# Fitting a nanobody to the MCM-like protein MJ0961

How can a binder cover oily side chains without stranding the polar groups beside them? That is the problem at this site on MJ0961, an MCM-like protein from Methanocaldococcus jannaschii. Its strands and helices mix valine and isoleucine with charged residues and exposed backbone, which need new partners when water is displaced.

Target sequence: RNEELIETLNELGRKKNIIDILSNYLISQIKGYELVKKAIFLQQIKGAFKFLPDGTPLRRDSHILLITDPGIGKSTMLRRIARLFPQNAYASVTTATGGGLTAIVTREATEIGDGWVVKPGVFVRANEGTACIDELTVDKNVMKYILEAMESQTIHVNKGGINVKLPARCAVLAACNPKRGRFDRNLTVIEQIDIPAPLLSRFDLIFPLMDKPNRKSDEEIAEHILNTHIETATKDYKILGAIDIDGITVDEKLLKYYIIYARSCAYIEENQDLYLGEFDETKLIMPYLTDKAKKMIKKYYLEMRKLGEGDNPIPITARQLEAIIRIAEMHAKARLSDKVEDVDAEVAISIIDDCLKQVAYD

Starting nanobody: EVQLVESGGGVVQPGGSLRLSCAASGFTFRSYYLYWYRQAAGIERELIASIDTYGDTHYVKSVKGRFTISRDNSENTMYLQMNSLRAEDTGLYYCATDHWDWLTGSEYEHWGQGTLVTVSS

All complexes here are models, and all binding outcomes are predictions drawn from them, not measurements. Residues are numbered sequentially along each chain, not by an antibody scheme. Each mutant is compared with its parent, the best design up to that point.

## CDR2 and CDR3 along the target's strands

What does His58Met do in the binder's CDR2?

Result: Computed binding goes down, and the parent stays. His58 rests against target Glu108 and Ala109 and hydrogen-bonds to the Ala109 backbone. The mutant cannot be placed reliably, so its contacts are unknown, but methionine probably cannot replace that polar bond.

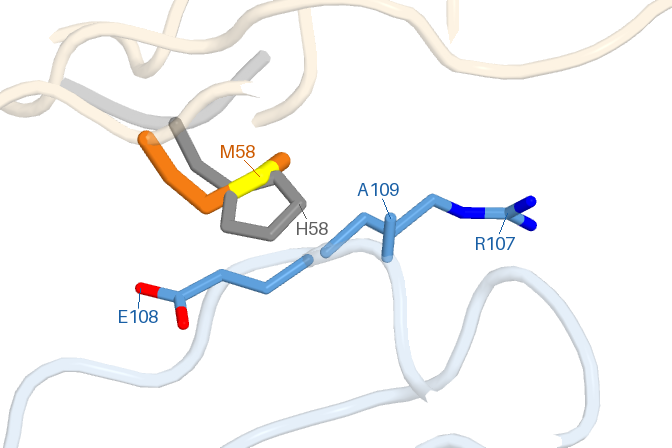
His58Met is shown near target Arg107, Glu108 and Ala109, with the old side chain gray, the new one orange and target residues blue. Only one of the repeated predictions is pictured each time, with dashes for its possible hydrogen bonds; the text follows the consensus of the predictions, so the two can differ.

How does Asp101Met + Trp102Gln in CDR3 compare?

Result: Computed binding is about level, and the pair is not kept. Met101 touches target Tyr145, to which Asp101 hydrogen-bonds. Trp102 lies among target Thr102, Glu148, Ala149 and Ile155, whereas Gln102 meets Val157 and bonds to its backbone. The binder shifts, gaining a hydrogen bond from its Thr53 to target Thr97 but losing salt bridges to target Asp139 and Lys119. These changes may roughly cancel.

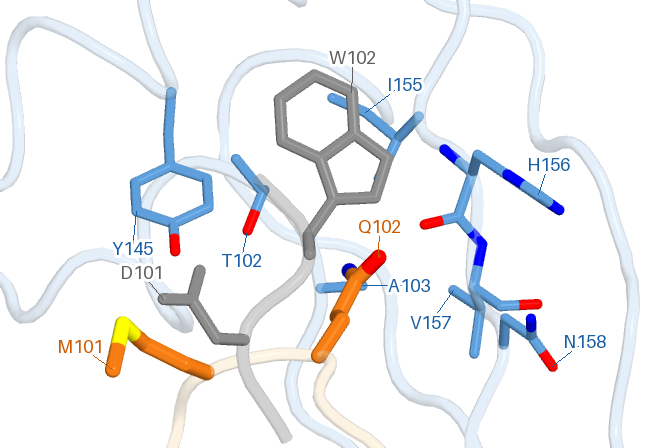
Asp101Met + Trp102Gln is shown with target Thr102, Tyr145, Ile155 and Val157.

What follows from Asp56Glu, which lengthens an acidic side chain in CDR2?

Result: The mutant underperforms in silico, so Asp56 remains. In the parent it forms a salt bridge with target Lys119. Glutamate keeps the charge, which suggests that reach matters too, although the mutant's binding geometry is too uncertain to confirm this.

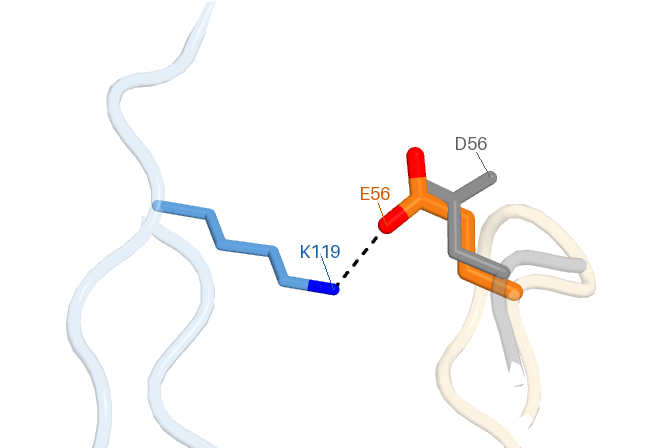
Asp56Glu is shown beside target Lys119.

What happens with His58Asn + Trp100Tyr, spanning CDR2 and CDR3?

Result: The modelled interface improves, and this mutant becomes the parent. Asn58 retains the hydrogen bond to the target's Ala109 backbone and the contact with Glu108. Tyr100, like tryptophan, touches target Val105 and Lys159 and bonds to the Asn158 backbone, but it exchanges His156 and Val157 for Trp116.

Nearby, binder Asp98 switches its salt bridge from target Lys159 to Arg107, and binder Trp102 gains a hydrogen bond to target Thr102. Smaller side chains that preserve the backbone bonds may let the loops settle better, but neither mutation can be credited alone.

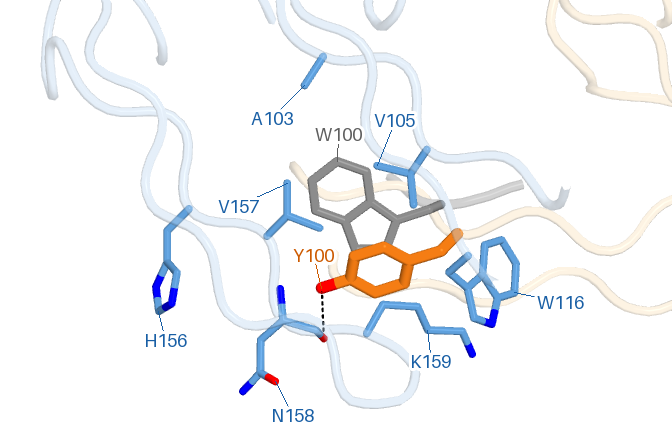
Trp100Tyr is shown among target Val105, Trp116 and His156 through Lys159.

How does the longer amide of Asn58Gln fare in CDR2?

Result: This is a predicted loss, and Asn58 stays. No dependable model shows whether glutamine still meets target Glu108 and Ala109. Asparagine and histidine can both offer a polar nitrogen close to their own backbone, while glutamine holds it farther out and methionine has none. That spacing may be what the Ala109 bond requires.

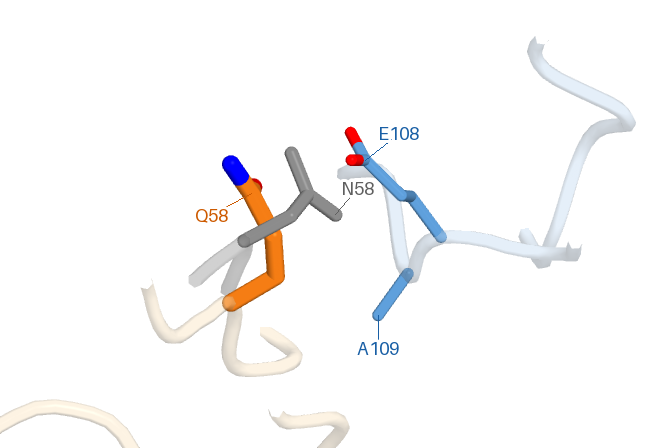
Asn58Gln is shown next to target Glu108 and Ala109.

## Position 58 paired with other loop positions

What is the effect of Asn58His + Leu103Val?

Result: Computed binding drops sharply, and the parent is retained. Its Asn58 bonds to target Ala109, while Leu103 in CDR3 lies along a target helix at Lys144, Tyr145 and Glu148. Valine may be too short to cover those side chains, but the mutant's placement is unresolved, and histidine could also be responsible.

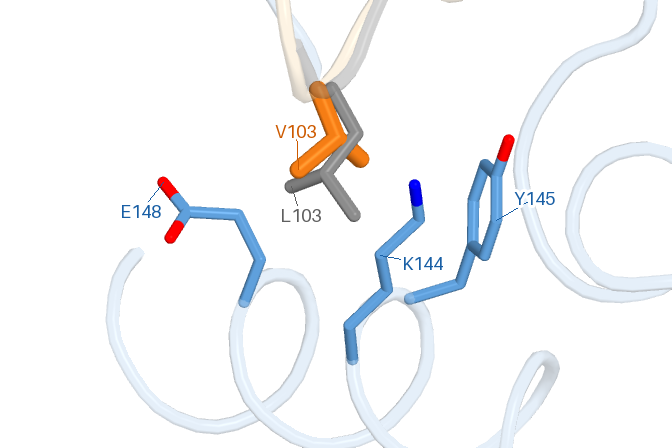
Leu103Val is shown against target Lys144, Tyr145 and Glu148.

Where does Asn58His + Tyr100His stand against the parent?

Result: It is expected to be a much weaker binder and is set aside. Tyr100 in CDR3 contacts target Val105, Trp116 and Lys159, a surface that a smaller, more polar ring might cover poorly. With no trustworthy complex, and Asn58 also replaced, this remains an inference.

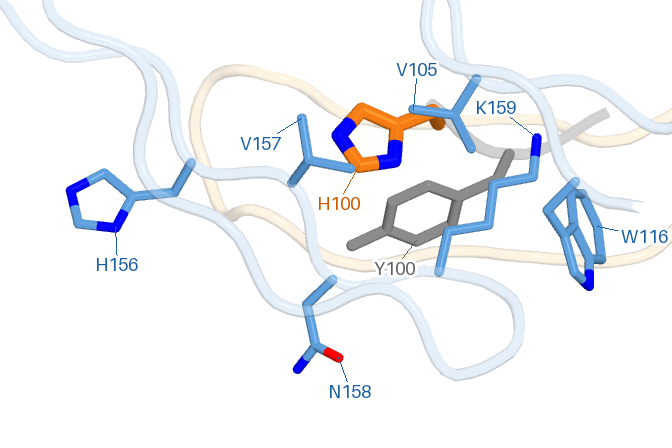
Tyr100His is shown with target Val105, Trp116, Asn158 and Lys159.

What comes of Asn58His + Glu107His?

Result: A large predicted loss leaves the parent in place. Glu107 in CDR3 leans against target Lys159 and forms a salt bridge that a mostly neutral histidine would not reproduce. The mutant's contacts cannot be assigned, and the cost of removing this charge cannot be separated from that of changing position 58.

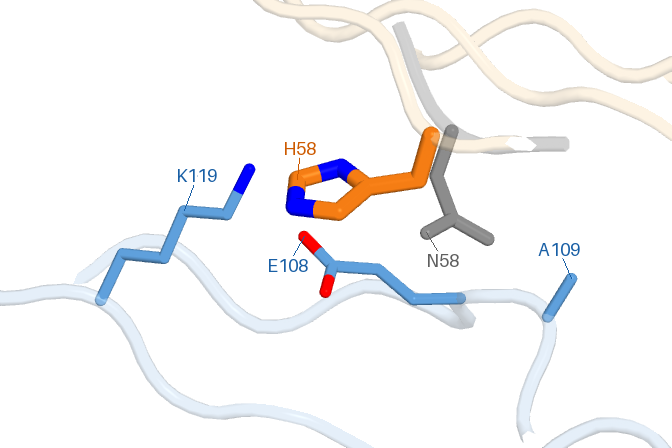
Asn58His is shown near target Glu108, Ala109 and Lys119.

How does Ser50Glu + Asn58His, entirely within CDR2, perform?

Result: It underperforms badly in silico and is not carried forward. Ser50 hydrogen-bonds to the backbone of target Arg107, where a long, charged glutamate may not fit, though the mutant's orientation is uncertain. Every pair in this section contains Asn58His, which is never tested alone on this parent, so it could contribute to all these losses.

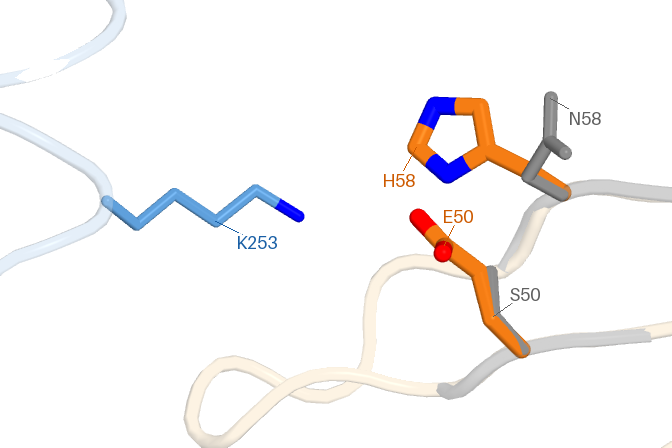
Ser50Glu + Asn58His is shown with target Lys253, the parent overlaid on the mutant's pose.

## CDR1 and the neighbouring loops

What does adding a charge to CDR1 with Ser31Glu do?

Result: Computed binding goes up, and Glu31 joins the parent. Ser31 only grazes target Thr97. Glu31 sits near the similarly charged target Asp139, and the salt bridge from binder Asp98 to target Arg107 disappears. These contacts do not explain the gain.

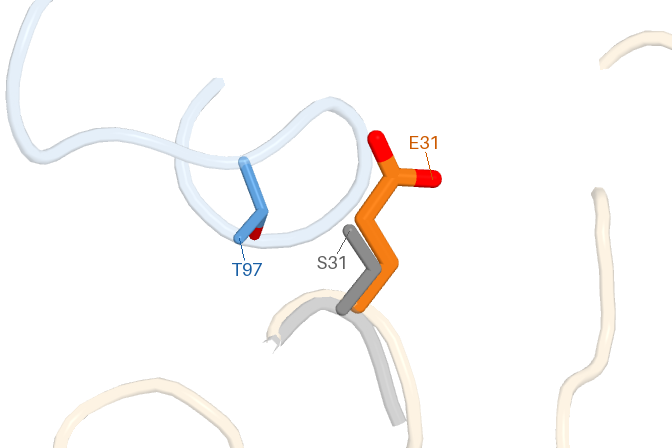
Ser31Glu is shown beside target Thr97.

What happens when Tyr100Ala removes a ring from CDR3?

Result: The modelled interface deteriorates severely, so Tyr100 is kept. In this parent it covers target Val105, Val157 and Lys159 and bonds to the Asn158 backbone. The alanine mutant has no reliable docking arrangement. Since tryptophan and tyrosine both occupy this patch, a large ring probably supplies coverage that a methyl group cannot.

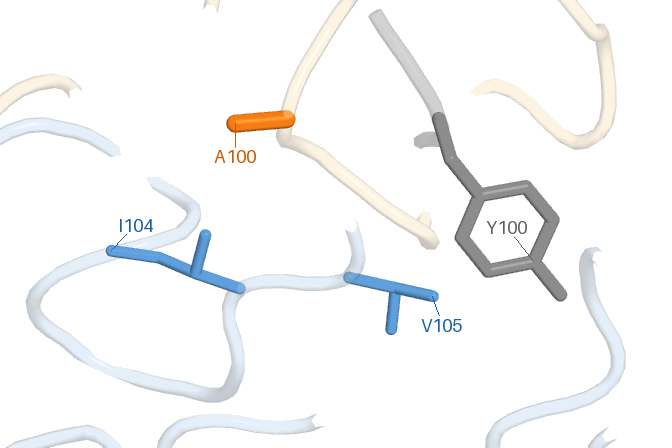
Tyr100Ala is shown with target Ile104 and Val105, the parent superimposed on the mutant's pose.

What happens when Tyr35Ala removes a ring from CDR1?

Result: The mutant is expected to be a weaker binder, and Tyr35 stays. Tyrosine lies against target Arg107 and bonds to its backbone, while alanine makes no lasting contact. Binder Tyr33 moves from target Ile104 and Val105 toward Arg107 and Trp116, and binder Arg30 loses its salt bridge to Asp139. A new bridge between binder Lys61 and target Glu111 apparently does not compensate.

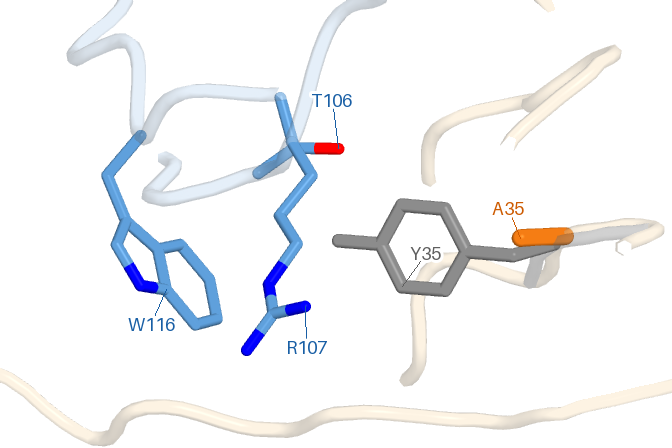
Tyr35Ala is shown with target Thr106, Arg107 and Trp116.

What happens when Tyr33Asn replaces a CDR1 ring with an amide?

Result: The mutant outperforms the parent in silico and replaces it. Tyr33 spreads over target Ile104, Val105 and Thr106. Asn33 keeps the Thr106 contact and adds a hydrogen bond to the Val105 backbone, while binder Asp52 now touches target Ile104 and binder Tyr54 reaches Lys119. The close approach of binder Glu31 to target Asp139 also disappears. A short amide may suit the strand's exposed backbone while making room for its neighbours.

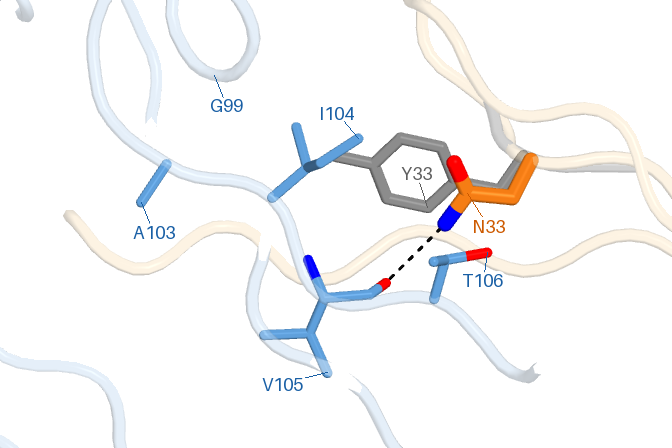
Tyr33Asn is shown along target Ile104, Val105 and Thr106.

What does the added bulk of Thr53Tyr do in CDR2?

Result: Computed binding is essentially unchanged, and Thr53 remains. Threonine just brushes target Thr97 and Ile104. Tyrosine bonds to the backbones of target Thr95 and Thr97 and rests against Thr97 and Gly100, but binder Val60 loses contact with target Ala109. Additional contacts need not produce a predicted gain.

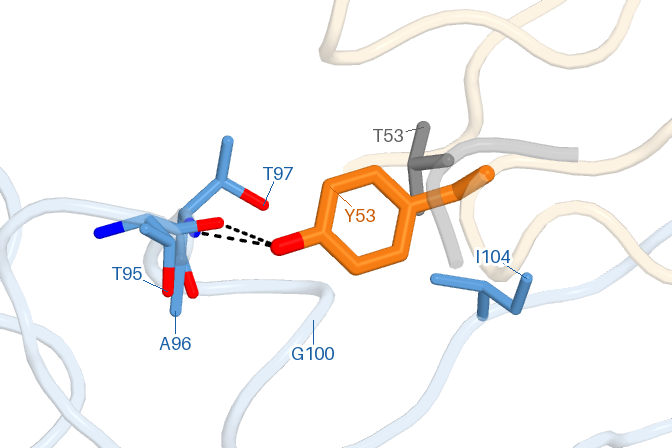
Thr53Tyr is shown near target Thr95, Thr97, Gly100 and Ile104.

## The whole interface

The best design of the series carries Ser31Glu + Tyr33Asn + His58Asn + Trp100Tyr. Its interface is modelled with confidence, and it is expected to be a much stronger binder than the starting nanobody.

Final sequence: EVQLVESGGGVVQPGGSLRLSCAASGFTFREYNLYWYRQAAGIERELIASIDTYGDTNYVKSVKGRFTISRDNSENTMYLQMNSLRAEDTGLYYCATDHYDWLTGSEYEHWGQGTLVTVSS

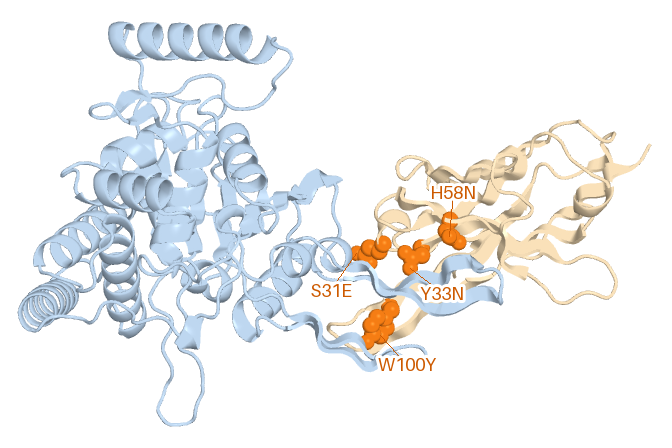
The final complex is shown with the target pale blue, the binder pale orange and the side chains that differ from the start as orange spheres.

The predictions favor a binder that hydrogen-bonds to the target's backbone from Val105 to Ala109, using short amides at binder positions 33 and 58 and tyrosine at 35. They also favor a large aromatic residue at binder position 100, over target Val105 and Lys159, and the short acid Asp56 joining binder Asp52 at target Lys119. Binder Glu31 is preferred to serine for reasons that remain unclear.

The best model also sets binder Trp102 and Leu103 against the target helix around Tyr145, and pairs binder Arg30 and Glu107 with target Asp139 and Lys159, respectively. No single mutation establishes their individual worth.

In the binder, the predictions argue against alanine at 35 or 100, glutamate at 56, methionine or glutamine at 58, and the tested pairs that restore His58. Overall, they favor rings over the target's hydrophobic surfaces and polar groups of the right length along its backbone.